The target was a bacterial 8-oxo-dGTP diphosphatase.

Target sequence: MGLVTAALIEEEQRILIAQRGRSKRFGRQWEFPGGKIMQGETPEACLRREIEEELNLKVRVEELFCTVHHQYPDFFIELMAFWCTIVGGSLELEEHEQVQWVTVPEMKKYDFVEADLDIIAALSNNWHKTKD

Starting antibody Fv, with heavy (HC) and light (LC) chains each numbered sequentially: VH: EVQLQESGTELVKPGASVKISCKASGYNFNDHVLHWVKQRPEQGLEWIGYILPILEITKYNEKFKVKATLTADQSSSTAYMQLNSLTSEDSAVYFCKRNGTGKGGFDYWGQGTTLTVSS VL: DIELTQSPSSLSASLGGKVTITCKASQDISNYVGWYQHKPGKGPRLLIHYSSKLLPGIPSRFRGSGSGRDYSFSISNLEGGDIATYYCLQAWNGYTFGGGTKLEIK

Predicted complex (target, then binder):
């Protein structure tokens, strides 16, 4: 089982998504940026570290949005998605091919890593619930 | 218990279209990706694609991108695969499946739909 | 697209024996390989993931190994219940099944 984090970085009702590098597993597929939690590391510290390493952004990790469990035919993961706010840095891509700022409905235009689809499902459910 | 119940045996003529169904129960159908797999005795298994019902997010194996169209009806918890311009190459058993969600790692498969395309 | 060449297409072996099935990928897939068992009238069943990791409840007489492009799967102490068709699957990027291996036991 892998313990993995994902950042939901929102600005003006759009969420940052990133395209994985061509040579990586799931190359050129889209994801919410994040990474594996290291031994002794909190999920929040993991996200701050990963986002800075990958995107050169400093983020404040807000509340846990959801935890999803995904079974690939080759691996099992527990994925924790947190809302994040940018508090510093400037966007620079270290590992990703590109990024986009998208609304939840627009996410269907992108070829997401399969596990992250579970996050999109959770977002879609809450997207409808944000209307009074 | 997760269960996937597919439509029964289909006998169709070349050139026609067919729509195979997969009715899900025992989980939140809208929130989970559902896969489709083709099986022919001498060609083995082939992945066709998947659908996430809540937004109808689909992904297709390039080989099947023109042949297959995946849809879902959230109110009936039923996924559909339409196969167009049928030929004898489309005669196969078609499975829907859902990945496991941890605790055992096993995935869930439908019983299969046998499609026979013949004159 | 990543291709998987699975060999042999069929095997015949004796109860208590051992068989080995191989699966070669068209590129390095870094152990992102699963092995499925498919019995007539049932859906396929995942036995092994990440090249060598057994799913819970799968007997240790099933074994997977390999790296890079070359992977293998073996069954020791064959039992009648092992009569099935076996498939490798790559999940490095997209999904590709091998052509399958039909196992018969005398």
């Amino acid at each position: 089982m892998g313990l993995v984090t994902a950042a939901l970085i929102e600005e003006e009702q759009r969420i940052l998504i990133a395209q994985r590098g061509r040579s990586k597993r799931f190359g050129r597929q889209w994801e919410f940026p994040g990474g594996k939690i290291m031994q002794g590391e909190t999920p929040e510290a993991c996200l701050r570290r990963e986002i800075e390493e990958e995107l050169n952004l400093k983020v404040r990790v807000e509340e846990l949005f959801c935890t999803v469990h995904h079974q690939y035919p080759d691996f099992f993961i527990e994925l924790m998605a947190f809302w994040c706010t940018i508090v510093g840095g400037s966007l620079e891509l270290e590992e990703h091919e590109q990024v986009q700022w998208v609304t939840v409905p627009e996410m269907k235009k992108y070829d997401f890593v399969e596990a992250d689809l579970d996050i999109i499902a959770a977002l879609s459910n809450n997207w409808h619930k944000t209307k009074d | 218990e997760v269960q996937l119940q597919e439509s029964g045996t289909e006998l169709v003529k070349p050139g026609a279209s067919v729509k195979i169904s997969c009715k899900a129960s025992g989980y939140n159908f809208n929130d989970h990706v559902l896969h489709w797999v083709k099986q022919r005795p001498e060609q083995g298994l082939e992945w066709i694609g998947y659908i996430l019902p809540i937004l109808e997010i689909t992904k297709y194996n390039e080989k099947f991108k023109v042949k297959a169209t995946l849809t879902a009806d959230q109110s009936s918890s039923t996924a559909y695969m339409q196969l167009n311009s049928l030929t004898s190459e489309d005669s196969a058993v078609y499975f829907c499946k859902r990945n496991g969600t941890g605790k055992g790692g096993f995935d869930y498969w439908g019983q299969g739909t046998t499609l026979t395309v013949s004159s | 697209d990543i291709e998987l060449t699975q060999s042999p297409s069929s095997l015949s072996a004796s109860l208590g024996g051992k068989v080995t099935i191989t699966c070669k990928a068209s590129q390095d897939i870094s152990n992102y390989v699963g092995w499925y068992q498919h019995k007539p009238g049932k859906g396929p069943r995942l036995l092994i993931h990440y090249s060598s990791k057994l799913l819970p409840g799968i007997p240790s007489r099933f074994r997977g190994s390999g790296s890079g492009r070359d992977y293998s799967f073996s069954i020791s102490n064959l039992e009648g219940g092992d009569i099935a068709t076996y498939y490798c699957l790559q999940a490095w990027n997209g999904y590709t099944f091998g052509g399958g291996t039909k196992l018969e036991i005398k």

All structures and binding effects described here were predicted by computation, and none was measured experimentally.

## Mutant 1

LC A91→G was predicted to be beneficial relative to the starting design. This CDR-L3 position kept its backbone hydrogen bond to target R25 but lost its packing against target D74. HC N99 exchanged a hydrogen bond to the target Q71 backbone for one to H70, LC Y36 and LC L46 gained contacts with target P73 and Q71, respectively, and LC N93 lost its bond to target Q29. Removing the methyl group may have let the interface settle more favorably. This mutant became the reference.

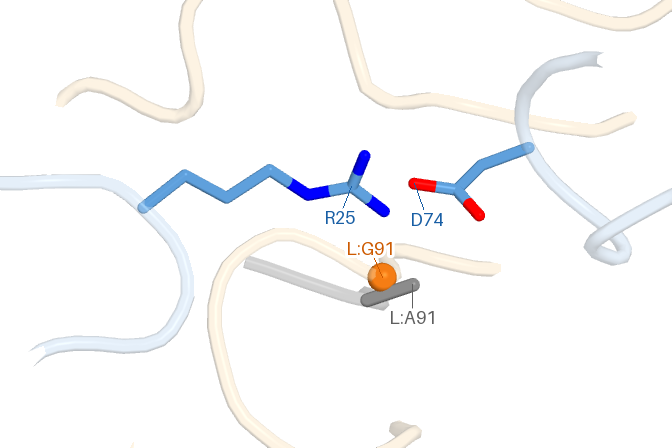
LC A91→G beside target R25 and D74, with the old side chain in gray, the new in orange and target residues in blue. These views use one predicted model apiece and draw its polar contacts as dashes; the discussion ignores those that don't recur across predictions.

## Mutant 2

HC I54→L with LC G91→K was far inferior to the reference by the score. HC I54 in CDR-H2 had rested against target A121 and S124, and LC G91 had bonded to target R25. The mutant could not be placed reliably on the target. Lysine may have been too bulky where glycine had outperformed alanine, although neither change was tested alone.

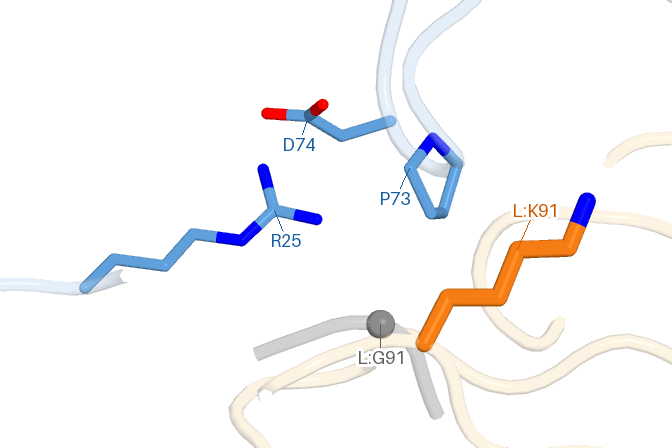
LC G91→K with target R25, P73 and D74.

## Mutant 3

Together, LC Y50→R and LC W92→D were predicted to be strongly deleterious. LC Y50 in CDR-L2 had contacted target F75 and shared a backbone hydrogen bond with D74, while LC W92 in CDR-L3 had lain against target K24 and R25. No dependable binding mode emerged, possibly because two broad aromatic surfaces were removed at once.

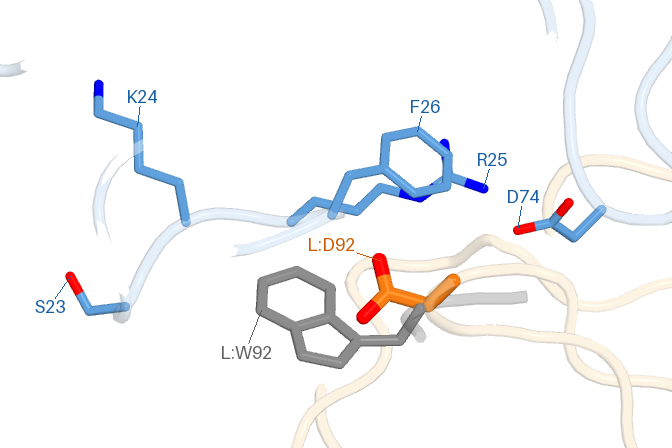
LC W92→D, overlaid on the reference pose, near target K24, R25 and F26.

## Mutant 4

The combination of HC T101→Y and LC W92→Q was much inferior by the score. HC T101 in CDR-H3 had only grazed target H69, and the mutant's placement was too uncertain to assign new contacts. Loss of tryptophan packing on target K24 and R25 would fit both this result and the previous one, but crowding by the new tyrosine could also have contributed.

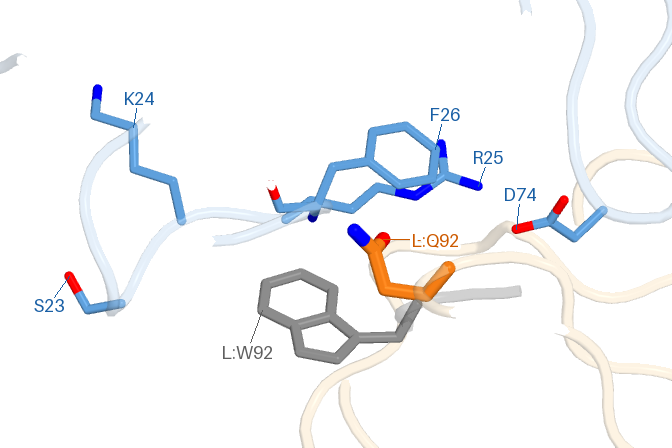
LC W92→Q, superimposed on the reference pose, with target K24, R25 and F26.

## Mutant 5

HC Y50→S plus HC L52→G was predicted to be highly deleterious. Both CDR-H2 residues had covered L117 on a target helix, with HC L52 also reaching target A121. Serine made only marginal contact with target E114 and L117, and glycine made none consistently. Despite some new contacts elsewhere, the backbone bond between HC G100 and target Q71 also disappeared. The smaller residues probably left the helix's hydrophobic face poorly covered.

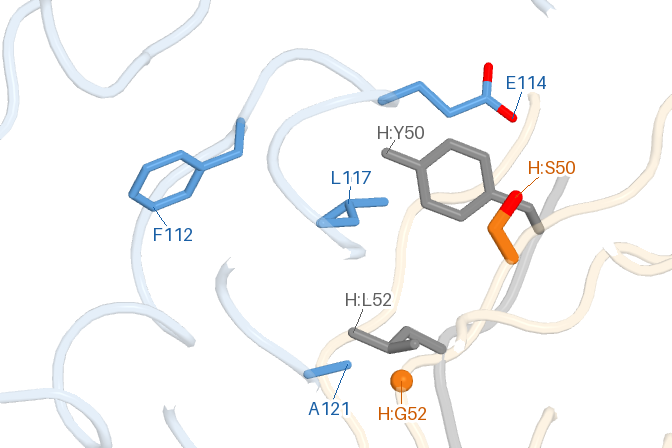
HC Y50→S and HC L52→G with target F112, E114, L117 and A121.

## Mutant 6

The single change HC L55→D was far inferior by the score. This CDR-H2 leucine had lightly brushed target V104, K108, I120 and S124, whereas the aspartate mutant had no well-defined placement. Although those contacts were slight, a carboxylate may have been costly to desolvate beside such a partly nonpolar patch.

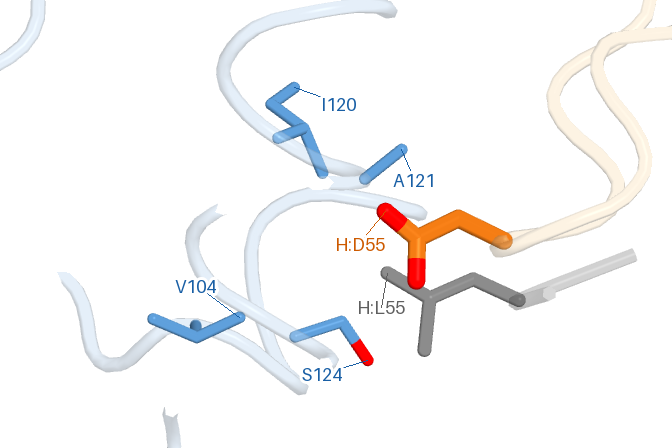
HC L55→D, overlaid on the reference pose, near target V104, I120, A121 and S124.

## Mutant 7

For HC T101→A with LC Y32→V, the predicted effect was strongly deleterious. LC Y32 in CDR-L1 had packed against target R25, D74 and F75, and neither new residue held a steady contact. The antibody shifted, losing interactions with target Q71, P73 and D111. The tyrosine seemed the greater loss, given how little HC T101 had touched, but the two were not separated.

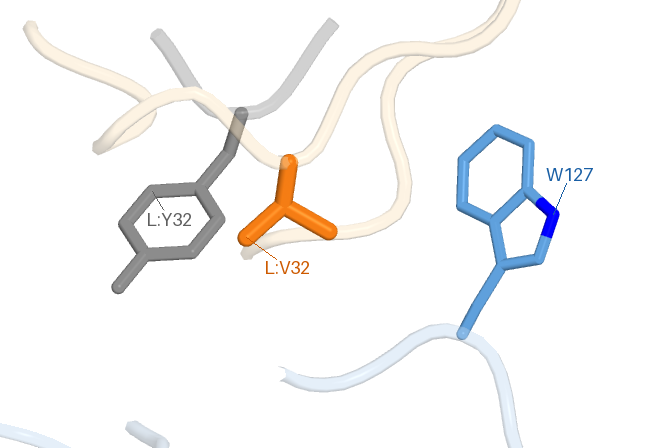
LC Y32→V near target W127, with the reference antibody overlaid on the new pose.

## Mutant 8

HC L52→V alone was much inferior to the reference by the score. Leucine had spanned target L117 and A121, but valine yielded no trustworthy complex. As valine is shorter and branches nearer the backbone, the position appeared to need reach and shape as well as hydrophobicity, consistent with the glycine in mutant 5.

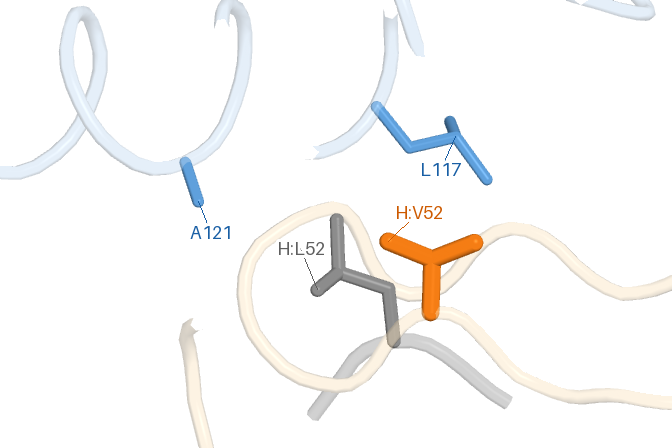
HC L52→V, superimposed on the reference pose, beside target L117 and A121.

## Mutant 9

Pairing HC G100→T with LC Y32→K was predicted to be severely deleterious. HC G100 in CDR-H3 had formed a backbone hydrogen bond with target Q71, and the mutant's binding mode was unresolved. Threonine may have restricted the loop, or lysine may have failed to replace the ring's packing on target R25, D74 and F75.

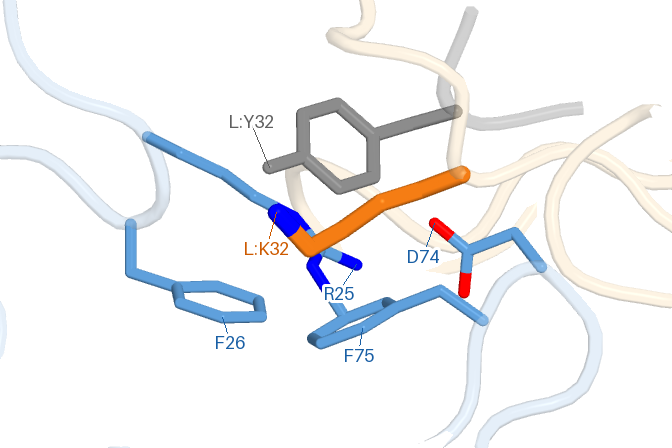
LC Y32→K, overlaid on the reference pose, with target R25, F26, D74 and F75.

## Mutant 10

HC I54→A with LC Y32→E was far inferior by the score. The antibody adopted a different pose, in which HC A54 met target K108 instead of A121 and S124, and LC E32 bonded to target W127, leaving the tyrosine's former partners. These contacts probably reflected displacement of the whole antibody more than any local preference.

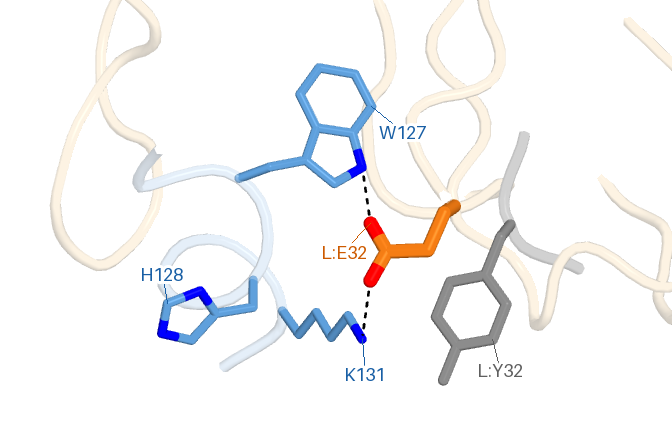
LC Y32→E near target W127, H128 and K131, with the reference antibody placed on the new pose.

## Mutant 11

LC L55→E was predicted to be strongly deleterious. Leucine had only skimmed target Q71, and glutamate found no lasting partner. The pose shifted, breaking hydrogen bonds from HC N99 and HC G100 to target H70 and Q71, and separating LC Y32 from target F75. A charge here may have disturbed the neighboring interface.

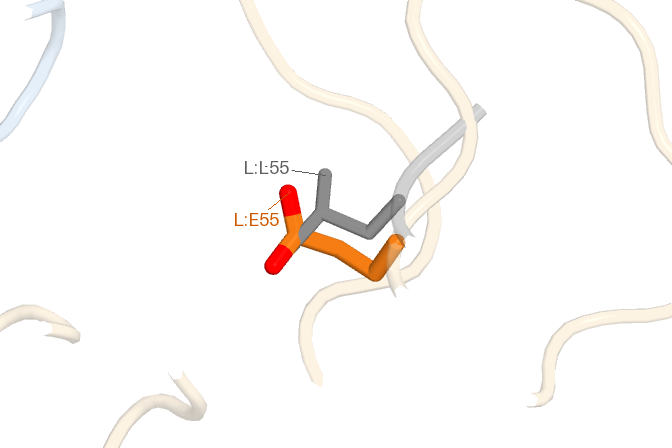
LC L55→E, with the reference antibody overlaid on the new pose and no target residue near enough to draw.

## Mutant 12

The mutant carrying HC K97→Y and HC G102→H was greatly inferior by the score. In CDR-H3, HC K97 had made glancing contact with target P73, and HC G102 with target H69 and F76. Neither replacement engaged the target steadily, and the antibody moved, losing hydrogen bonds from HC D31 to target N125 and from HC N99 to target H70 and E114. Either added ring could have reshaped the loop.

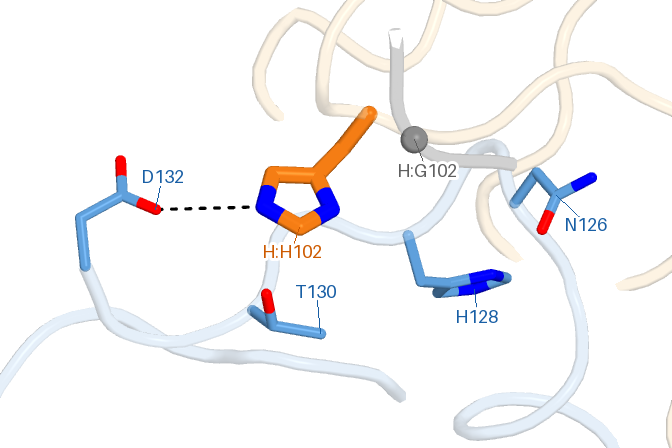
HC G102→H near target N126, H128, T130 and D132, with the reference antibody superimposed on the new pose.

## Mutant 13

On its own, LC Y50→M was predicted to be highly deleterious. Methionine preserved both the backbone bond to target D74 and the packing on F75. Hydrogen bonds from HC N99 to target H70 and from LC H49 to target Q71 were lost, but HC G102 and HC D107 gained bonds to target Q71. The contacts did not explain so large a penalty.

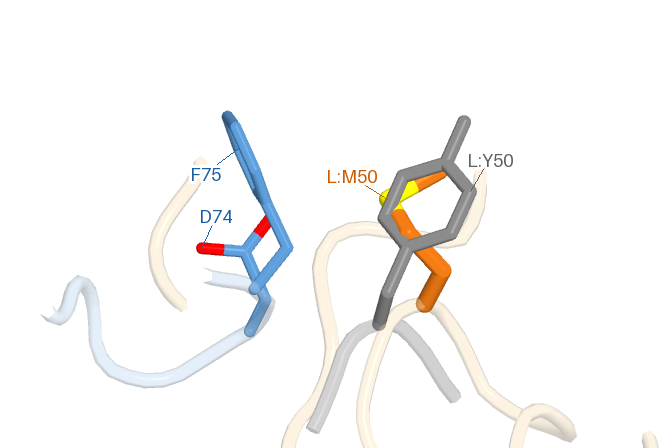
LC Y50→M beside target D74 and F75.

## Mutant 14

HC G105→Y together with LC N93→Q was superior to the reference by the score. In CDR-H3, glycine had scarcely reached target Q71, whereas tyrosine packed against target F76. LC L46 and LC L55 also gained contact with that ring, while some LC contacts with target Q71 and F75 were lost.

In CDR-L3, LC N93 had lacked a stable partner, but the longer glutamine bonded to the backbone of target F26 and G27 and packed against F26. Better burial of target F76, the added polar reach, or both could have produced the gain. Both changes entered the new reference.

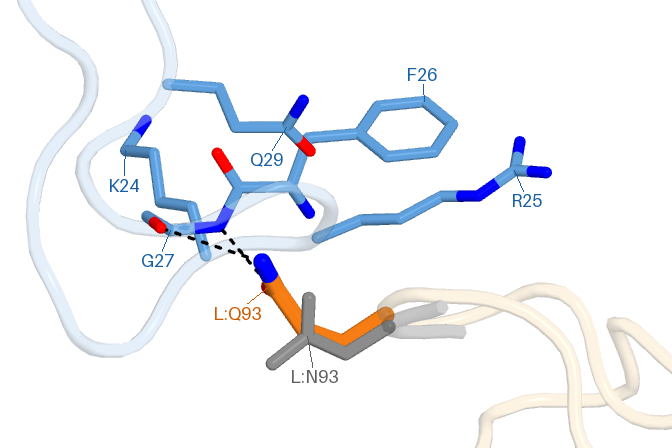
LC N93→Q with target K24, R25, F26, G27 and Q29.

## Mutant 15

LC Y32→I with LC H49→R was predicted to be strongly deleterious against the updated reference. LC Y32 had contacted target R25, D74 and F75, and the framework residue LC H49 had contacted target D74 and F76. No reliable pose was obtained. Isoleucine may have lacked the required flat surface, or arginine may have crowded the site.

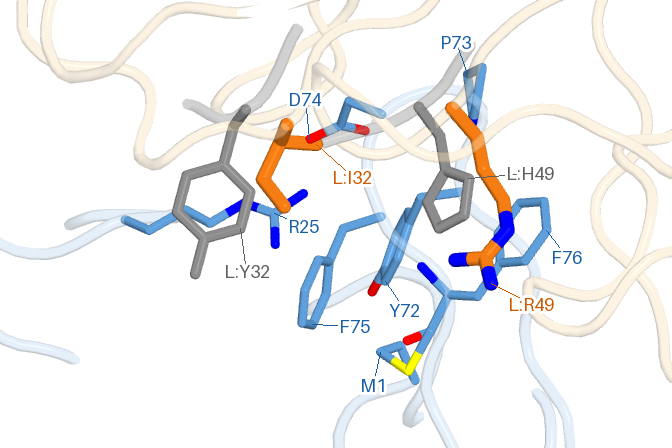
LC Y32→I and LC H49→R, overlaid on the reference pose, near target R25, P73, D74, F75 and F76.

## Final design and target preferences

The best design overall was mutant 14, which carried LC A91→G, LC N93→Q and HC G105→Y. It was superior to the starting design by the score, and its interface was predicted with confidence.

Final sequence: VH: EVQLQESGTELVKPGASVKISCKASGYNFNDHVLHWVKQRPEQGLEWIGYILPILEITKYNEKFKVKATLTADQSSSTAYMQLNSLTSEDSAVYFCKRNGTGKGYFDYWGQGTTLTVSS VL: DIELTQSPSSLSASLGGKVTITCKASQDISNYVGWYQHKPGKGPRLLIHYSSKLLPGIPSRFRGSGSGRDYSFSISNLEGGDIATYYCLQGWQGYTFGGGTKLEIK

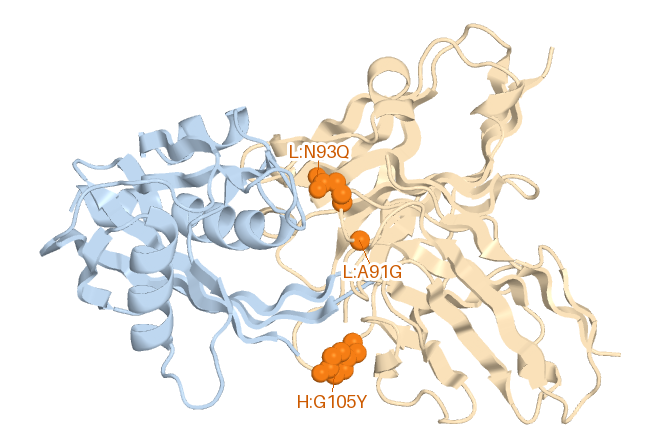
The final complex, with the target in pale blue, the antibody in pale orange and side chains differing from the start as orange spheres.

The predictions favored hydrophobic coverage of target L117, A121 and S124 by HC V33, Y50, L52, I54 and I57. Polar partners surrounded this patch: HC H35, HC N99 and LC Y95 bonded to target E114, HC D31 bonded to target N125, and HC K59 formed a salt bridge with target D111.

Along target Q71 to F76, the favored design combined backbone hydrogen bonds from CDR-H3 and LC Y50 with aromatic or nonpolar packing by HC Y105 and LC Y32, L46, Y50 and L55. At the target K24 to G27 loop, it used a minimal residue at LC 91, a large aromatic at LC 92 and a long amide at LC 93. The evidence for LC Y32, LC W92, LC Q93 and HC Y105 came only from paired changes.

Single changes showed most directly what the predictions disfavored: an acidic residue in place of HC L55 or LC L55, a shorter side chain at HC 52, and methionine in place of the LC Y50 ring.